# Fitting a minibinder to a bacterial integrase

This site on a bacterial site-specific integrase posed a problem of mixed chemistry. Leucine, isoleucine and proline side chains lay among acidic and polar groups, across helices and neighbouring loops. A binder had to cover the greasy parts while leaving the charged ones with water or a suitable partner.

Target sequence: MINESSAHINPRTTLSPALQAWEIYLADQGSSPHTITAFLGDLRLLASYLPPDRQVSEINLADLNNFLRWMQHERDVPCSPKTLARRITSLKSFFRWLHEGGAIPVNPADKVVQKSVRSPLPEVLSQLEIDRILETAQFYRQKTDPDYRSYLLFKLLLETGIKKGECLSLSPNHIQLDAPEGPLVFIRYASPKNRYKERKLPLSEEWIEAYLEYQSHHSLIDRLFPWSARMLEYVLEDLGKDAGIGKRVSFSMCRWTAAIQDWKEGMEPNQIRQKLGISEVQWREVSRKLHTLSRVVSQEERPPEESMASEAEAN

Starting binder, a helical design of 69 residues: DDDRREPRQIRQFVRYLIRRIKRHGGNPRRVARLFRAARKILRRFGGEEARRLERLLEKLFRRFLRRIS

Predicted starting complex, target first:
Amino acid sequence: MINESSAHINPRTTLSPALQAWEIYLADQGSSPHTITAFLGDLRLLASYLPPDRQVSEINLADLNNFLRWMQHERDVPCSPKTLARRITSLKSFFRWLHEGGAIPVNPADKVVQKSVRSPLPEVLSQLEIDRILETAQFYRQKTDPDYRSYLLFKLLLETGIKKGECLSLSPNHIQLDAPEGPLVFIRYASPKNRYKERKLPLSEEWIEAYLEYQSHHSLIDRLFPWSARMLEYVLEDLGKDAGIGKRVSFSMCRWTAAIQDWKEGMEPNQIRQKLGISEVQWREVSRKLHTLSRVVSQEERPPEESMASEAEAN
Amino acid sequence: DDDRREPRQIRQFVRYLIRRIKRHGGNPRRVARLFRAARKILRRFGGEEARRLERLLEKLFRRFLRRIS
């Protein structure tokens, strides 16, 4: 609720003082400094586009649509689709605040179309590609100068779907071979803000056998994979290259591959969400992508990416 | 903290291998690889407990080999 109801924004106020009042409102609502900076930056860009004496009541839908067109097409550095979507959100938030506070009689942002700006579908590995990568990683274990890391890393990512940061933070103590529910890895987070992401994930016998072999050749103290993030990225990239995969294998690709495999095998959606360690809000976009990916893989076709092709819209 | 964590890992490895040997269906080559890995780990940790567990594991593995010969 606005604690500054005595802040006097009226129809004749120009954008600069209105934005100063809005900054206070956002802070009072508990918005993070990063969010406040981004939202105010978006609206300051609008203020620089419009005449400096334009009153808030004079800003109409055409002004907003012209601004959005200018931002997309006529600036030296066009904004990304994600940035465009955020800036539309900022506009709607600001003008809703003005309208609800009585400073403007009509909300001009009401009819600004929030087009569905969807990020591209993630690239995933087919089962054939997975099998080829695993065969290559198995060969690495048999070489004269063996590499035990590549198999262990890739298979872990495929079984668990964990993020790069989670993988880098793993220690041997997070592997629980004798847990009552069977062998597992415990994904831990130090910050209380992130404890909702903590989870226990089962590990296959094949992975455990590879792990014991790996640990017999490596003296592990604090980290399961005691290499830099970039080194492990190279491990995945080189493994895919040697396997003849025409894709750049990455942590993100492995995570999406794990998720789509679970989806296709009929794992309950909420179980997939919890395994991935994401919120219900984040799950909405992830589940839409998994649904689309499962249809593309089944039909060997991809539908055109159009803003009006949303399955969730019931008009 | 690290020194205390290593004995826990050793005990987990030994318990896992014992359960695997008891399961009947182990491929002898896979069981042998697991035994060699566990022995390497135990020798790296050292100490009296690790030596005791190594001797136990050796006895169990030799018994396993005799049963399948």
């Amino acid at each position: 609720m606005i604690n500054e109801s005595s802040a006097h924004i009226n129809p004749r106020t120009t954008l600069s003082p209105a934005l100063q009042a809005w900054e206070i409102y956002l802070a009072d609502q508990g918005s993070s400094p990063h969010t406040i900076t981004a939202f105010l930056g978006d609206l300051r860009l609008l203020a620089s586009y419009l005449p400096p004496d334009r009153q808030v009541s004079e800003i109409n839908l055409a002004d907003l649509n012209n601004f959005l067109r200018w931002m997309q097409h006529e600036r030296d550095v066009p904004c990304s689709p994600k940035t465009l979507a955020r800036r539309i959100t900022s506009l709607k938030s600001f003008f809703r605040w003005l309208h609800e506070g009585g400073a403007i009689p009509v909300n001009p942002a009401d009819k600004v179309v929030q087009k569905s700006v969807r990020s591209p579908l993630p690239e995933v590995l087919s089962q054939l590609e997975i099998d080829r990568i695993l065969e290559t990683a198995q060969f690495y274990r048999q070489k004269t100068d063996p590499d035990y890391r590549s198999y262990l890393l890739f298979k872990l990512l495929l079984e668990t779907g964990i993020k790069k940061g989670e993988c880098l933070s793993l220690s041997p103590n997070h592997i629980q071979l004798d847990a009552p529910e069977g062998p597992l890895v415990f994904i831990r987070y130090a910050s209380p803000k992130n404890r909702y992401k903590e989870r226990k994930l089962p590990l296959s016998e094949e992975w455990i056998e590879a792990y014991l072999e790996y640990q017999s050749h490596h003296s592990l103290i604090d980290r399961l994979f005691p290499w830099s993030a970039r080194m492990l990225e190279y491990v995945l990239e080189d493994l895919g290259k040697d396997a003849g995969i025409g894709k750049r294998v990455s942590f993100s690709m492995c995570r999406w591959t794990a998720a789509i495999q679970d989806w296709k095998e009929g794992m309950e959606p909420n179980q997939i969400r919890q395994k991935l360690g994401i919120s219900e809000v984040q799950w909405r976009e992830v589940s839409r992508k998994l649904h689309t990916l499962s249809r593309v893989v089944s039909q060997e076709e991809r539908p055109p990416e159009e803003s009006m092709a949303s399955e969730a819209e019931a008009n | 903290d690290d020194d205390r964590r290593e004995p826990r890992q050793i005990r987990q490895f030994v318990r896992y291998l014992i359960r695997r040997i008891k399961r009947h269906g182990g491929n002898p080559r896979r069981v042998a690889r697991l035994f060699r890995a566990a022995r390497k780990i135990l020798r790296r940790f050292g100490g009296e407990e690790a030596r005791r567990l190594e001797r136990l594991l050796e006895k169990l593995f030799r018994r396993f080999l005799r049963r399948i010969s």

All structures and binding outcomes here were computed, and none was measured. Each mutant was compared with the parent, meaning the best design up to that point.

## Helix 1 and the acidic rim

Y16N replaced a binder tyrosine that rested against target Pro183, Ile208 and Leu212. The mutant was predicted to bind far worse. No reliable pose emerged, so its contacts could not be read. Asparagine is short and polar, and probably could not cover the nonpolar patch that the ring had reached.

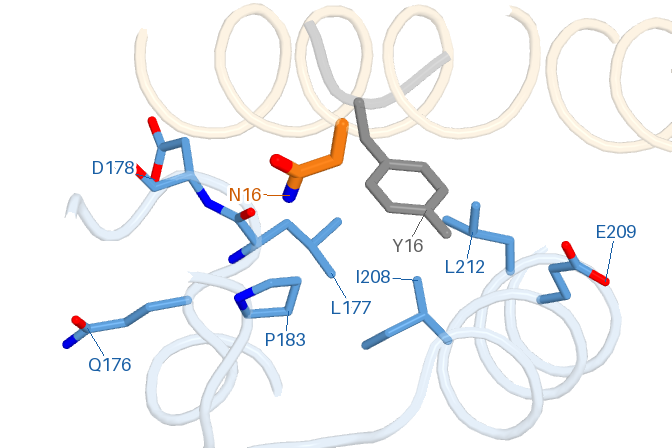
Y16N overlaid on the parent's pose near Pro183, Ile208 and Leu212, with the old side chain in gray, the new one in orange and target residues in blue. Throughout, dashed lines are the polar contacts of just the one model drawn; the text goes by what most predictions agree on, which may be fewer bonds.

On the same helix, R15M changed an arginine that formed a salt bridge with target Asp178. Predicted affinity was lower, and the placement of the binder became uncertain. Methionine keeps much of arginine's length but none of its charge, which suggested that the ion pair mattered.

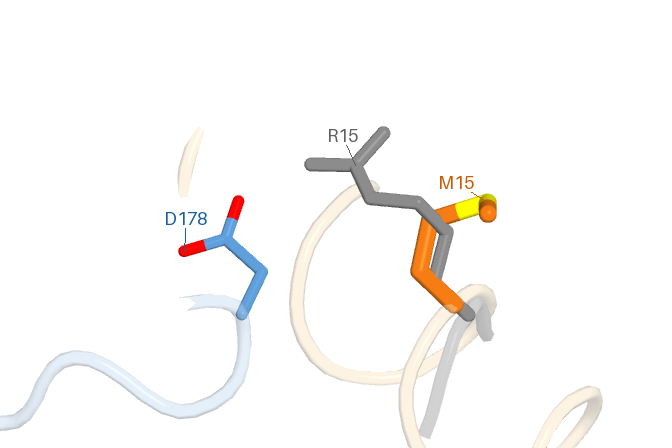
R15M beside target Asp178.

R20I removed the arginine that paired with target Glu205 and Glu209. The prediction came out about level with the parent, which was retained. Ile20 scarcely reached either glutamate, while binder Arg30 settled against Glu209 and binder Lys40 lost a hydrogen bond to target His217. Arg30 already had a salt bridge to Glu209, so neighbouring charge may have made Arg20 dispensable.

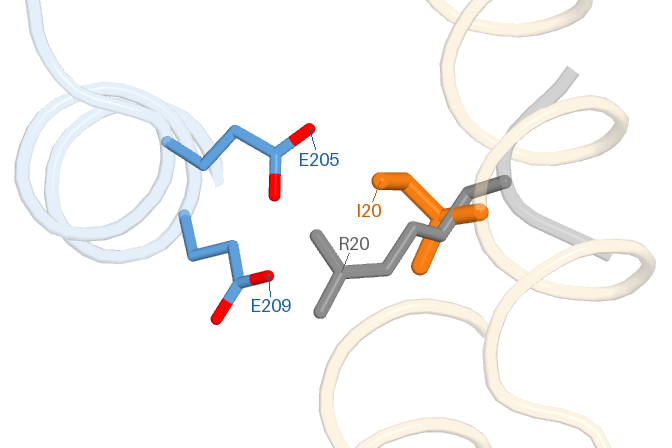
R20I with target Glu205 and Glu209.

## Helix 2 along the target helix

R44Q altered a binder arginine that hydrogen-bonded to the backbone of target Gln215, Ser216 and His218 and lay against Ser219. This mutant came out behind in the prediction and had no dependable pose. Backbone carbonyls exposed at the end of a helix suit a positive group with several hydrogen-bond donors, and the shorter, neutral glutamine was probably a poor substitute.

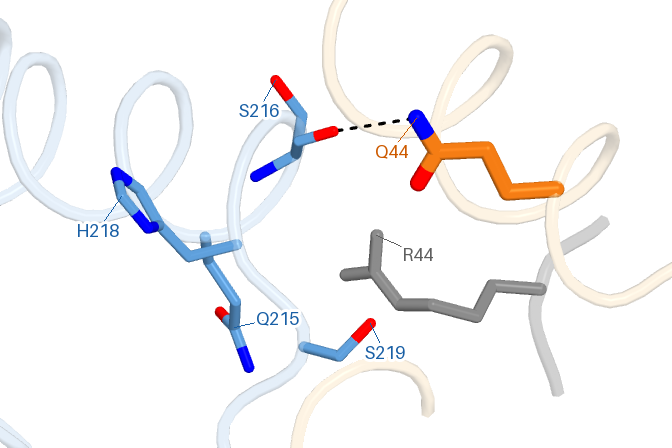
R44Q near target Gln215, Ser216, His218 and Ser219.

L34I swapped in an isomer of the binder leucine that touched target Glu209 and Leu212. It was predicted to bind worse, and the model could not place it with confidence. Isoleucine is similarly hydrophobic but branches closer to the backbone, so the likely cause was shape, either in the fit to the target or within the binder's own helix.

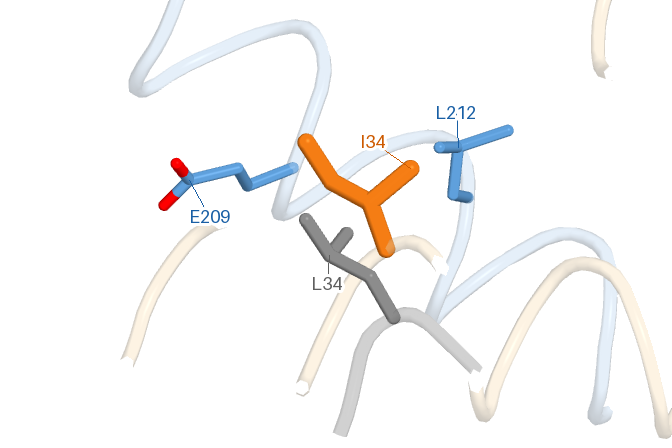
L34I next to target Glu209 and Leu212.

## Helix 1 beside the target loop

Q12R changed a binder glutamine that lay against target Leu177 and Asp178 and hydrogen-bonded to the Leu177 backbone. Predicted affinity fell, leaving no trustworthy pose. Arginine might have seemed a natural partner for Asp178, but binder Arg15 already filled that role, and another long cation may have crowded the loop.

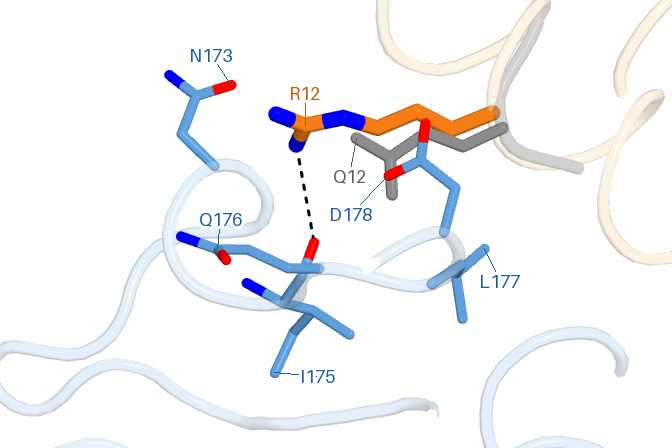
Q12R along the target stretch from Asn173 to Asp178.

F13R replaced the binder phenylalanine nestled among target Leu177, Tyr211, Leu212 and Gln215. The mutant came out far behind in the prediction. Its pose was unresolved, but the chemistry offered a likely reason: burying a charge in largely nonpolar surroundings costs hydration, with little gained in return.

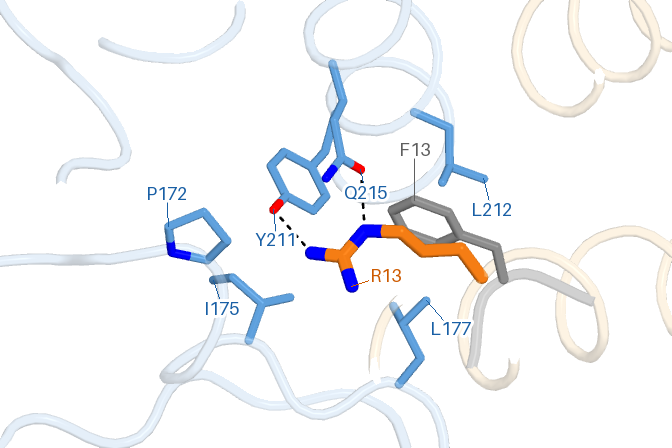
F13R among target Leu177, Tyr211, Leu212 and Gln215.

## Helix 2 opposite Ser216

K40W put tryptophan in place of the binder lysine that leaned on target Ser216 and hydrogen-bonded to His217. It was predicted to bind far worse, with no convincing arrangement of the complex. The rigid indole may have been too bulky for a spot occupied by a slim, flexible chain.

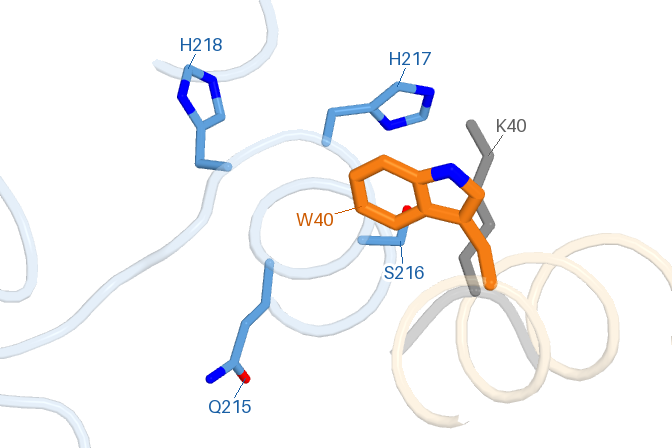
K40W overlaid on the parent's pose near target Ser216 and His217.

K40E reversed the charge of that same lysine beside Ser216 and His217. Predicted affinity was lower, again without a secure pose. Glutamate is shorter and would add negative charge near an already acidic surface. Both replacements removed the cation, so charge as well as shape may have favored lysine.

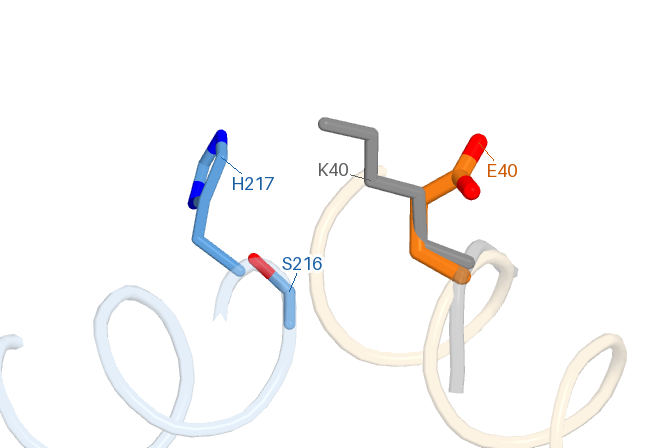
K40E beside target Ser216 and His217.

A37Y enlarged a binder alanine whose only contact was target Leu212. The mutant came out ahead in the prediction and became the parent. Tyr37 kept Leu212, extended to Glu213 and Ser216, and hydrogen-bonded to Glu213, plausibly filling space that alanine had left empty. The bond from binder Lys40 to target His217 disappeared, suggesting that it was not the source of lysine's value.

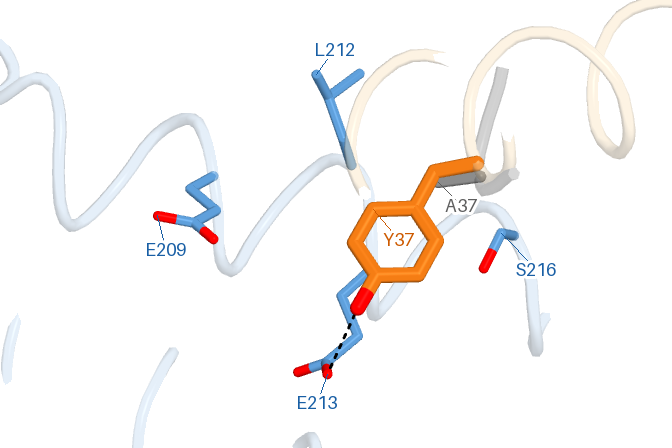
A37Y facing target Leu212, Glu213 and Ser216.

## Around Leu212 and behind the interface

F13M, made with Tyr37 in place, changed the binder phenylalanine that touched target Leu177, Tyr211, Leu212 and Gln215. This mutant was predicted to bind far better and was carried forward. Met13 touched only Leu212, which binder Ile41 now reached too, while binder Gln12 and Arg19 lost their hydrogen bonds to the target's Leu177 backbone. The contacts alone did not explain the gain. Methionine stays nonpolar, unlike arginine, and its flexibility may have let the helices seat more comfortably than the ring allowed.

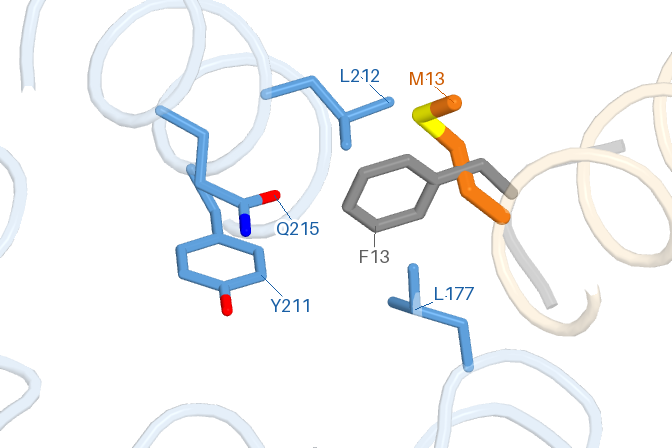
F13M with target Leu177, Tyr211, Leu212 and Gln215.

L60I changed a leucine in binder helix 3 that had no persistent contact with the target. Predicted affinity was essentially unchanged, and the parent stayed. Ile60 also remained clear of the target, which probably explained why a swap that was costly at position 34 was tolerated here.

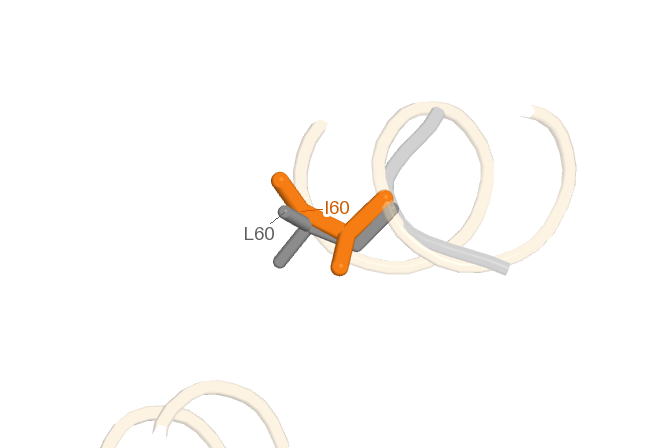
L60I in the binder, with no target residue near enough to draw.

I41A trimmed the binder isoleucine lying against target Leu212, Gln215 and Ser216. The prediction put this mutant far behind. Ala41 made no lasting contact, and other packing loosened: binder Tyr16 from Leu177, Arg20 from Glu205 and Arg44 from Ser219. Binder Gln12 regained its backbone hydrogen bond, but that did not compensate. The isoleucine's bulk apparently helped seat both helices.

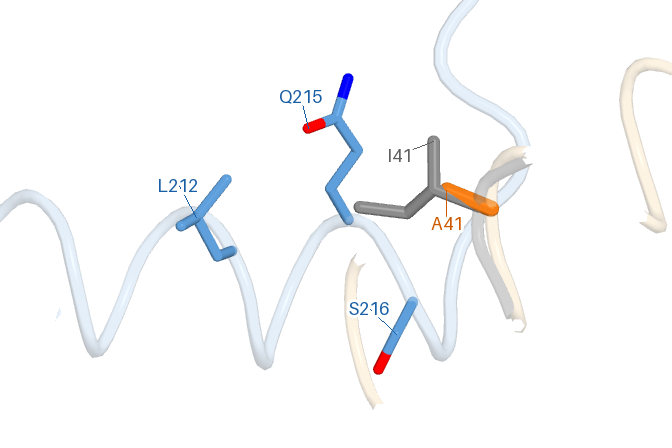
I41A opposite target Leu212, Gln215 and Ser216.

Y37D replaced the binder tyrosine that covered target Leu212, Glu213 and Ser216 and hydrogen-bonded to Glu213. It was predicted to bind about as well as the parent and was not adopted. Asp37 touched the same residues, despite bringing like charge near Glu213. Binder Arg30 gained a salt bridge to target Glu206, perhaps offsetting the repulsion, while binder Arg20 lost its packing on Glu205. Reaching this surface therefore seemed more important than having a ring or that hydrogen bond.

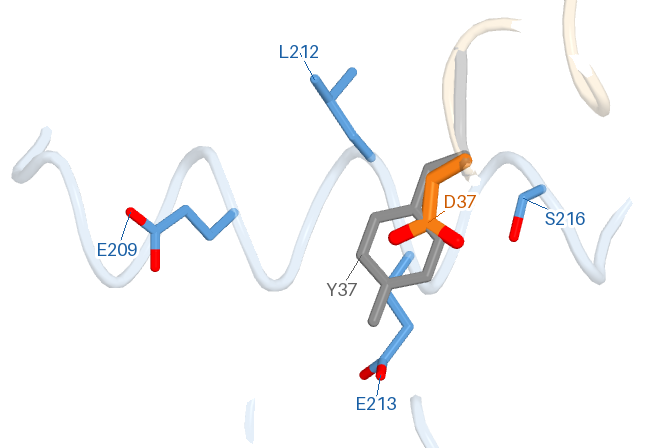
Y37D facing target Leu212, Glu213 and Ser216.

## What the target wants

The best design overall was F13M/A37Y, predicted to bind far better than the start and modelled with a confident interface.

Final sequence: DDDRREPRQIRQMVRYLIRRIKRHGGNPRRVARLFRYARKILRRFGGEEARRLERLLEKLFRRFLRRIS

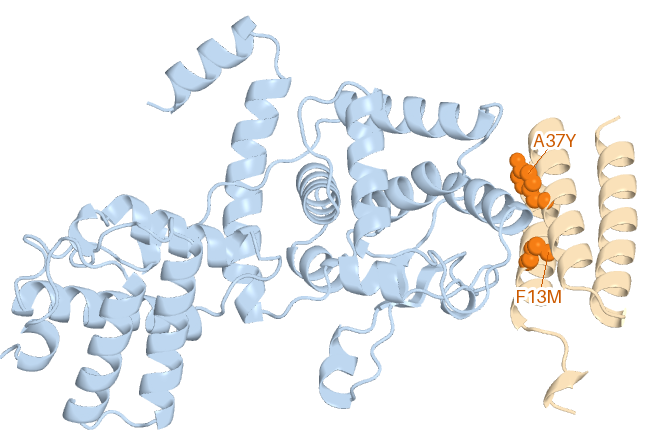
The final complex, with the target in pale blue, the binder in pale orange and the changed side chains, Met13 and Tyr37, as orange spheres.

The predictions favored a nonpolar centre on and around target Leu212: flexible methionine at binder position 13, a large ring at 16, leucine at 34 and isoleucine's bulk at 41. Position 37 did better with a side chain reaching Glu213 and Ser216, and either tyrosine or aspartate served.

At the edges, they favored binder Arg15 against target Asp178, Gln12 beside the same loop, Lys40 against Ser216 and Arg44 at the backbone ending the target helix. Positions 20 and 60 tolerated isoleucine. The changes to avoid were arginine at 12 or 13, shrinking 16 or 41, early branching at 34, tryptophan or glutamate at 40, and loss of the positive charge at 15 or 44.